The target is a protease inhibitor protein from Cucumis: MAEESAQRKTRWPELVFVNFCTAARIIEKENPDVKAIKILVDSPRIQNFDISRVWVDCNIEERVVKVPSVG

The starting binder is an antibody Fv: VH: QVQLVQSGAEVKKPGASVKVSCKASGYTFIAAFIHWVRQAPGQGLEWMGYIFFVDGDTSYHQNFKDRVTMTRDTSISTAYMELSRLRSDDTAVYYCARFAYDRELDEWKIIWGQGTTVTVSS VL: DIVMSQSPSSLSASVGDRVTITCKSSQSLYLSGLGENALAWYQQKPGKSPKLLIYWASTLESGVPDRFSGSGSGTDFTLTISSLQPEDFATYYCQQLYSNYTFGQGTKLEIK

Predicted complex (target, then binder):
């Protein structure tokens, strides 16, 4: 009987306020199946779900201002 | 539980520098901000800046930008604040505070050090 | 800097009173990405470091008595002590967590 493998991490609440470069590095290290993509908070973006994508919503100083999540 | 222990009181002359340490006990690696806040006698709290412990990234309030340096040593879980070109109005208690997300409790925690009194005598 | 204005600067009250302290910011503290208002409340007793009471404007920190509550949004925030106890003698500070982390000037609560 095969055991269920542990899920990859999909959410990084601890990275709020962290600069983008460091946040992206941590995200991609902790989940090697995703790409962290910088985006300005409240800006329009493609609406599809993508399991390999983490939007990293940043302010103008490039600090994370939303919980980064897969999608 | 994390505790923050700061270095002892300092007496300095105007023009000197002071370096205050803030050692985290109980856990050595986390995504945590170490903030520095000071309080002059009889006055309110004044934010000076922070350092993100993992990468050493800093943000300083403009009033201190020219005189403050925040660093850390991850091998001993210690953050430092150095304030240079001291003046008498730098006499204050200097606090470190750890702002971090606690994954086990699913909540934010802000934990303060005990404070370090720095006296700048003219 | 975001300016934080507390009111009143001091007050005296009796044990059992309901006390309110207000904090007003010069701009909105609402973080749309988080759905939270970036405001914390602290209690500080003489000679001691500050103690976090409330974060995100209304979230009570673990271990803080439930007589403390926070409310408000945007620019206007209130800390309420529903039934004042002798140990609540302290100075209270708000702090914005939106950007440069400025504090209000403090409210000194004296117990009569």

The site centres on a target loop carrying Val16, Phe17 and Val18, flanked by helical residues such as Glu14 and Thr22 and by loop residues including Asp42 and Arg63. Numbering is sequential along each chain and follows no antibody scheme. Every structure and effect reported here is computed rather than measured. Each design is compared with the parent sequence, the best one so far.

Heavy-chain F33H behaves in the model as a binder about equivalent to the parent sequence. Histidine lies against target Phe17 and Val18 as phenylalanine does, suggesting that a compact, more polar ring also fits. Heavy-chain Trp108 loses its contact with target Glu14. The swap is not kept.

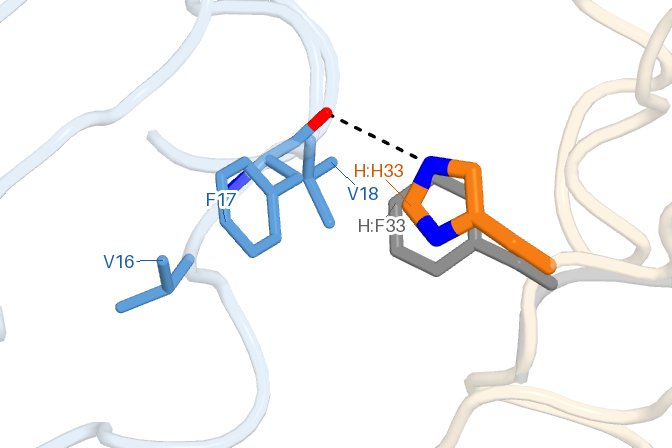
Heavy-chain F33H beside target Val16, Phe17 and Val18, with the old side chain gray, the new one orange and target residues blue. Dashes in these pictures mark polar contacts in a single prediction; the text follows the consensus of the predictions, so the two can differ.

Light-chain W56E is evaluated for its effect on binding, and the predicted call is unfavorable. Tryptophan rests against target Phe17, whereas the glutamate variant cannot be placed reliably. A carboxylate is probably a poor substitute for a broad ring beside this nonpolar residue. Trp56 stays.

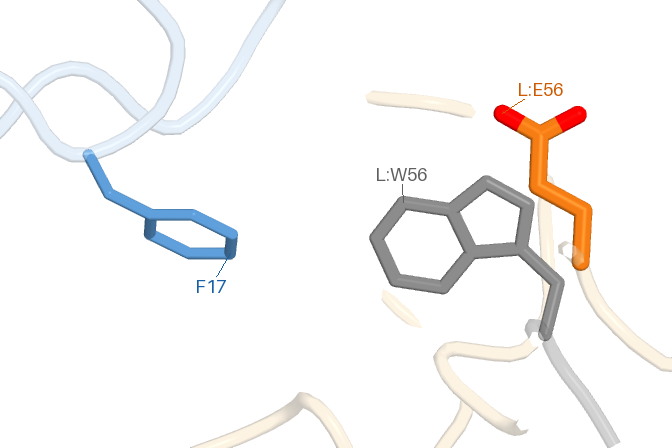
Light-chain W56E beside target Phe17.

For heavy-chain F33Y, the computed effect is strongly unfavorable for binding. Phenylalanine contacts target Phe17 and Val18, but tyrosine yields no dependable pose. Its added hydroxyl may lack room or a hydrogen-bond partner. The swap is dropped.

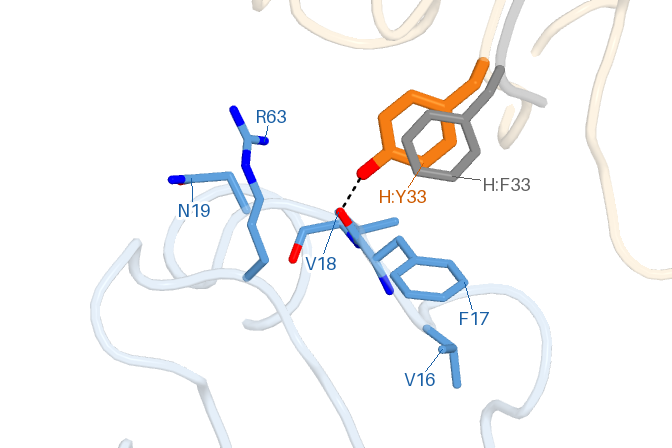
Heavy-chain F33Y with target Phe17, Val18, Asn19 and Arg63.

With heavy-chain F52S and light-chain Y101V, the modelled hold on the target is far looser than the parent's. Heavy-chain Phe52 covers target Val18 and Thr22, while light-chain Tyr101 only grazes Phe17. Both swaps remove aromatic surface, a plausible cost, but the new pose is uncertain and neither swap is tested alone. Neither is kept.

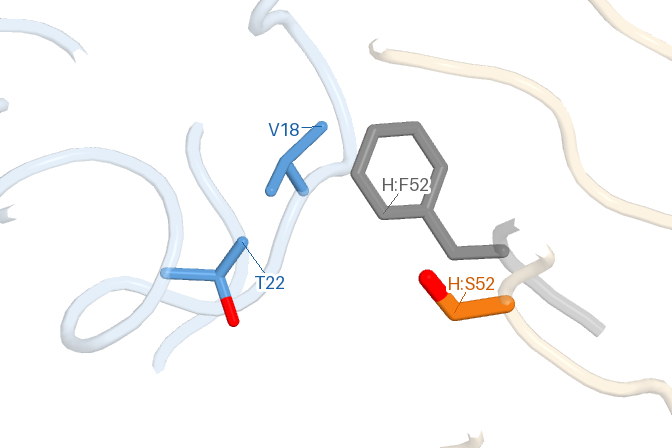
Heavy-chain F52S beside target Val18 and Thr22.

Heavy-chain F29S with light-chain E61Q appears highly beneficial to predicted binding. Neither position makes steady contact with the target before or after, and heavy-chain Trp108 loses its packing against target Glu14. The contacts do not explain the gain. An indirect effect on loop shape is possible, and the credit cannot be divided. Both swaps enter the parent sequence.

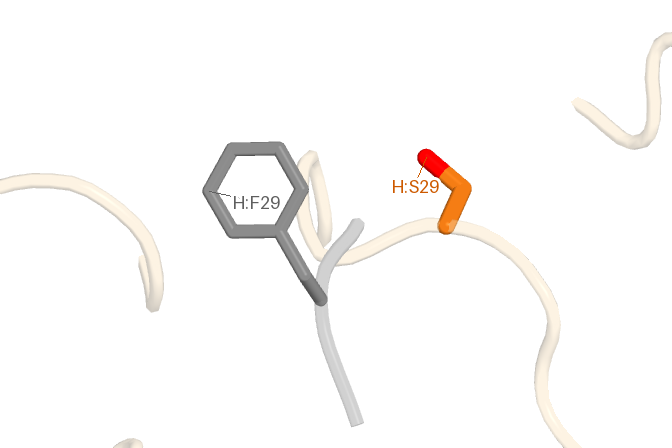
Heavy-chain F29S, with the old binder laid onto the new pose and no target residue near enough to draw.

Heavy-chain F33Y, made on this new parent, behaves as a severely compromised binder in the prediction. Packing against target Phe17 and Val18 again gives way to an unreliable pose. The same result in two backgrounds strengthens the inference that the hydroxyl does not fit. Phe33 stays.

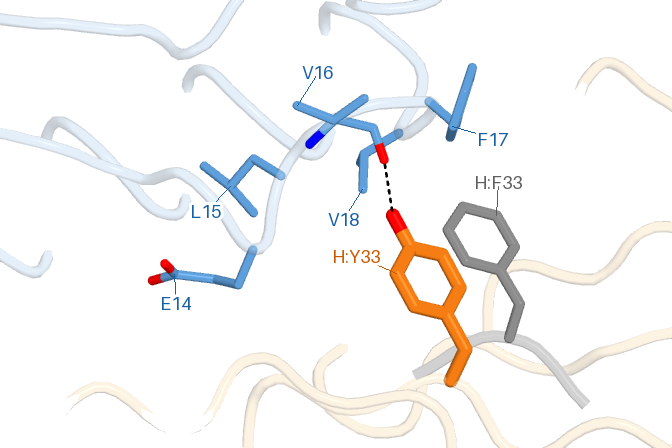
Heavy-chain F33Y with target residues Glu14 through Val18.

Heavy-chain F33W and light-chain L34W are evaluated together, and the call on predicted binding is unfavorable. Heavy-chain Trp33 retains the contacts with target Phe17 and Val18. Light-chain Trp34 keeps target Val16 but trades Val65 and Lys66 for Phe17 and Val67, and light-chain Ser32 loses its hydrogen bond to target Asp42. Extra bulk may displace the light-chain loop, though either swap could be responsible. Both are dropped.

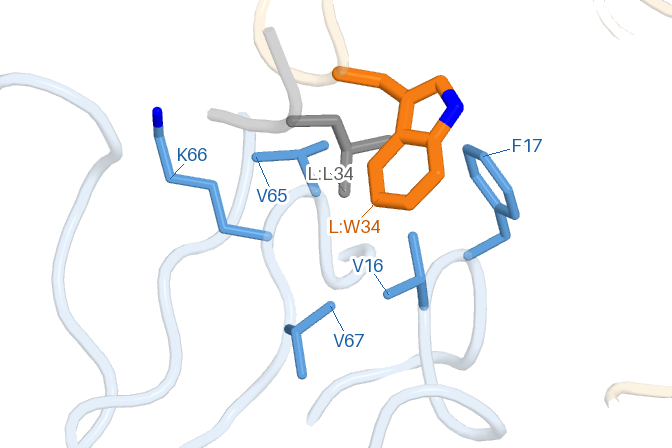
Light-chain L34W among target Val16, Phe17, Val65, Lys66 and Val67.

For light-chain G33L, the modelled effect on binding is very unfavorable. Glycine only brushes target Val41, Val65 and Lys66. Leucine presses against them, but neighboring light-chain Ser32 again loses its hydrogen bond to target Asp42. The added packing apparently cannot repay the loss of that bond or of glycine's backbone freedom. Gly33 stays.

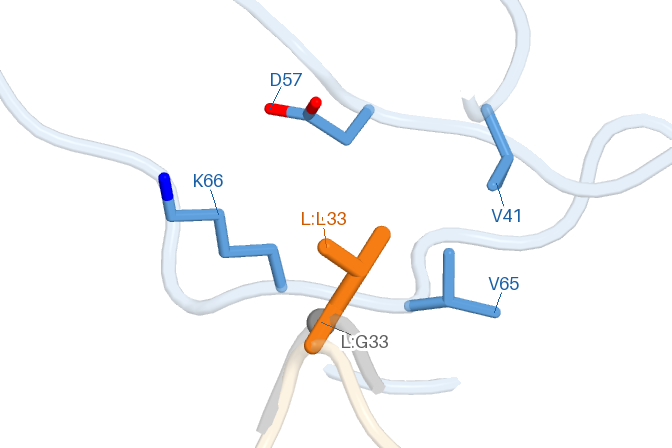
Light-chain G33L with target Val41, Asp57, Val65 and Lys66.

Judged against the parent sequence, the heavy-chain A31V variant has a firmer predicted hold on the target. Both side chains sit against target Glu14. Valine's extra methyl groups may fit more closely along the nonpolar stem of that glutamate. The swap is carried forward.

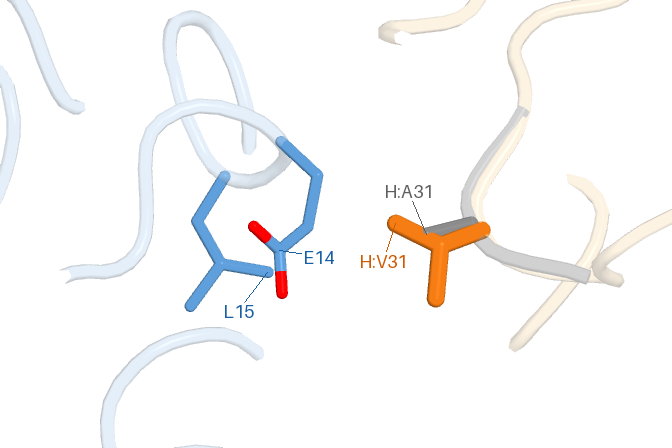
Heavy-chain A31V beside target Glu14 and Leu15.

The heavy-chain pair F99E and W108R, both in CDR-H3, appears detrimental to computed binding. Phe99 has no steady target contact, and Glu99 just reaches target Phe17. Trp108 skims target Pro13, Glu14 and Val16, whereas Arg108 lies against Phe17. Replacing aromatic rings with charges beside this nonpolar residue may carry a cost in shedding water, although the swaps are not separated. The parent is unchanged.

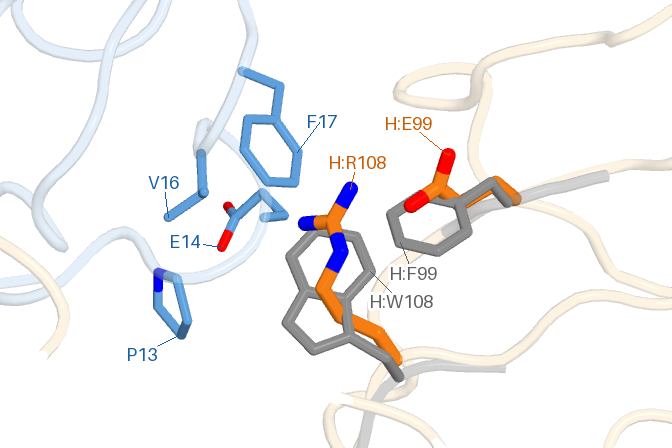
Heavy-chain W108R and F99E with target Pro13, Glu14, Val16 and Phe17.

Heavy-chain F52W is predicted to behave as a badly compromised binder. Phenylalanine fits against target Val18 and Thr22, while tryptophan gives no trustworthy placement. Taken with the earlier design containing serine here, this suggests a space suited to phenylalanine's size. Phe52 stays.

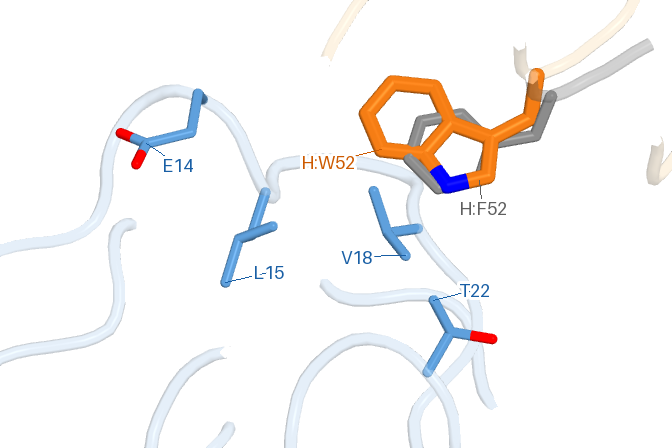
Heavy-chain F52W with target Glu14, Leu15, Val18 and Thr22.

Heavy-chain R103S and light-chain L60R are evaluated as a pair, and the computed call is neutral. Heavy-chain Arg103 packs and forms a salt bridge with target Glu14 and hydrogen-bonds to the Arg11 backbone, but also sits near the like charge of Lys9. Serine gives up all of these, so lost attraction and relieved repulsion may roughly cancel. Light-chain position 60 has no steady target contact with either residue. Neither swap is kept.

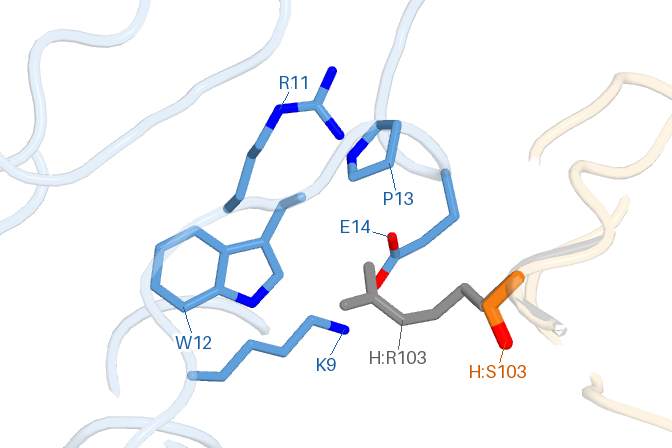
Heavy-chain R103S with target Lys9, Arg11 and Glu14.

For light-chain L97M, the expected effect on binding is neutral. Leucine and methionine each make only glancing contact with target Phe17, so this CDR-L3 position seems to accept either similarly sized nonpolar side chain. Leu97 stays.

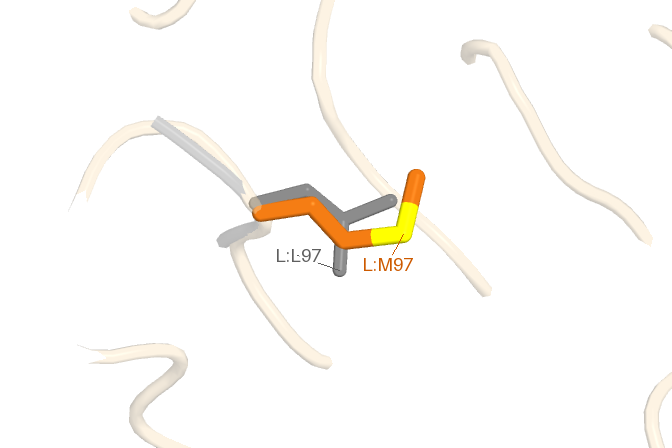
Light-chain L97M, with no target residue near enough to draw.

Judged against the parent sequence, heavy-chain D55E has a much looser modelled hold. Aspartate hydrogen-bonds to target Asn19 and Thr22. Glutamate, longer by one methylene, still touches Thr22 but loses those bonds. It gains a salt bridge to target Arg25, and heavy-chain Phe52 picks up target Ile26. The precisely placed hydrogen bonds seem to be worth more than these additions, and Asp55 stays.

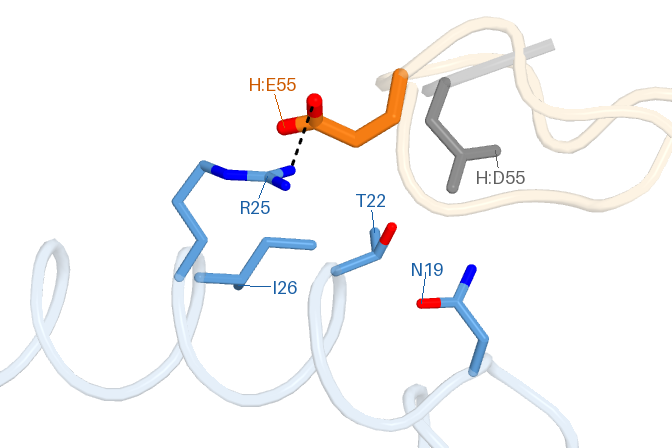
Heavy-chain D55E with target Asn19, Thr22, Arg25 and Ile26.

Light-chain W56L appears detrimental to predicted binding. Leucine fails to maintain tryptophan's contact with target Phe17. Since glutamate also fares worse here, the position probably needs the reach of a large ring as well as nonpolar character. The swap is dropped.

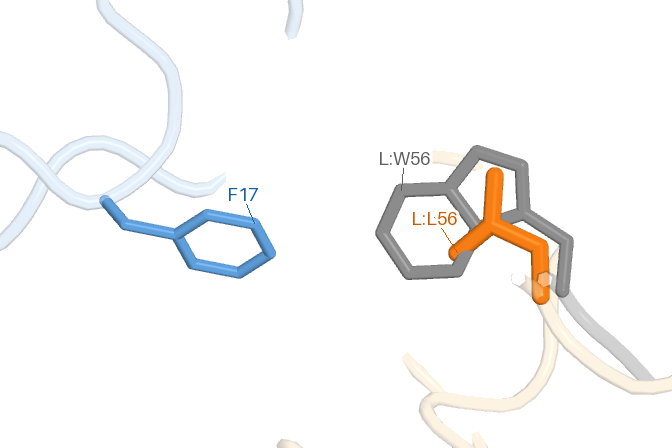
Light-chain W56L beside target Phe17.

Light-chain A38L behaves as an improved binder in the model. Alanine has no steady target contact, while leucine reaches target Phe17, and heavy-chain Trp108 now settles against that ring too. Light-chain Leu31 shifts from target Phe17 to Val65, light-chain Leu34 releases Val65, and heavy-chain Tyr50 loses its hydrogen bond to target Arg63. Better enclosure of Phe17 plausibly outweighs the losses. The swap is kept.

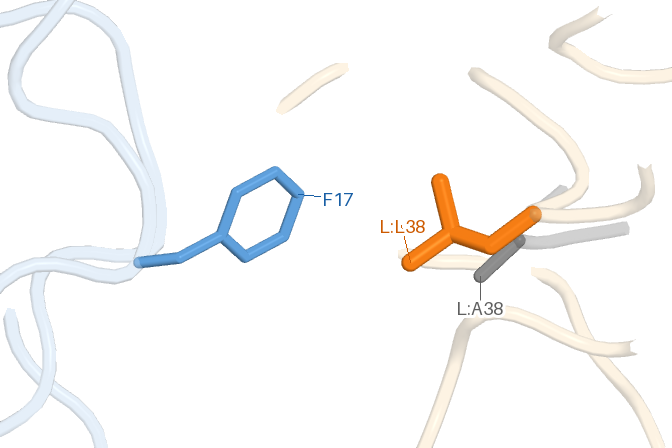
Light-chain A38L beside target Phe17.

The best design overall carries heavy-chain F29S and A31V with light-chain A38L and E61Q. Its interface is confidently modelled, and it is predicted to bind far better than the start: VH: QVQLVQSGAEVKKPGASVKVSCKASGYTSIVAFIHWVRQAPGQGLEWMGYIFFVDGDTSYHQNFKDRVTMTRDTSISTAYMELSRLRSDDTAVYYCARFAYDRELDEWKIIWGQGTTVTVSS VL: DIVMSQSPSSLSASVGDRVTITCKSSQSLYLSGLGENLLAWYQQKPGKSPKLLIYWASTLQSGVPDRFSGSGSGTDFTLTISSLQPEDFATYYCQQLYSNYTFGQGTKLEIK

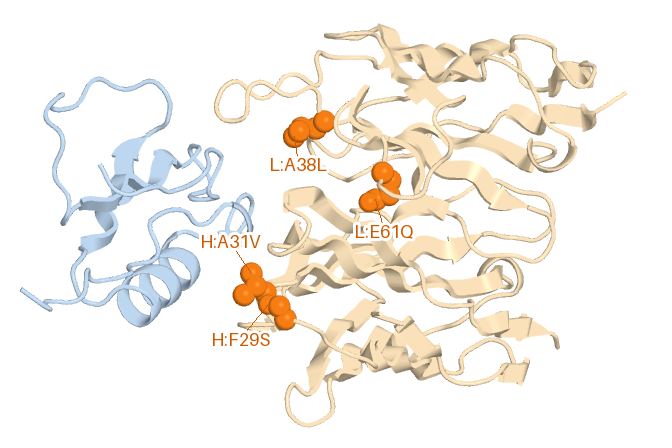
The final complex, with the target pale blue, the binder pale orange and side chains that differ from the start as orange spheres.

The predictions favor a binder that surrounds target Phe17 with aromatic and aliphatic side chains: heavy-chain Phe33, Phe99 and Trp108, and light-chain Leu38 and Trp56. Size matters, with phenylalanine or histidine suiting heavy-chain position 33, phenylalanine suiting position 52 against target Val18 and Thr22, and valine preferred to alanine at position 31 against target Glu14. Away from the contact surface, heavy-chain Ser29 and light-chain Gln61 are favored as a pair, for reasons the contacts do not reveal.

Around this core, the predictions favor keeping the hydrogen bonds from heavy-chain Asp55 to target Asn19 and Thr22, and from light-chain Ser32, with glycine next to it, to target Asp42. The salt bridge from heavy-chain Arg103 seems dispensable. They disfavor tyrosine at heavy-chain 33, tryptophan at heavy-chain 52, a longer acid at heavy-chain 55, bulk at light-chain 33, a smaller side chain at light-chain 56, and charges in place of the rings around target Phe17.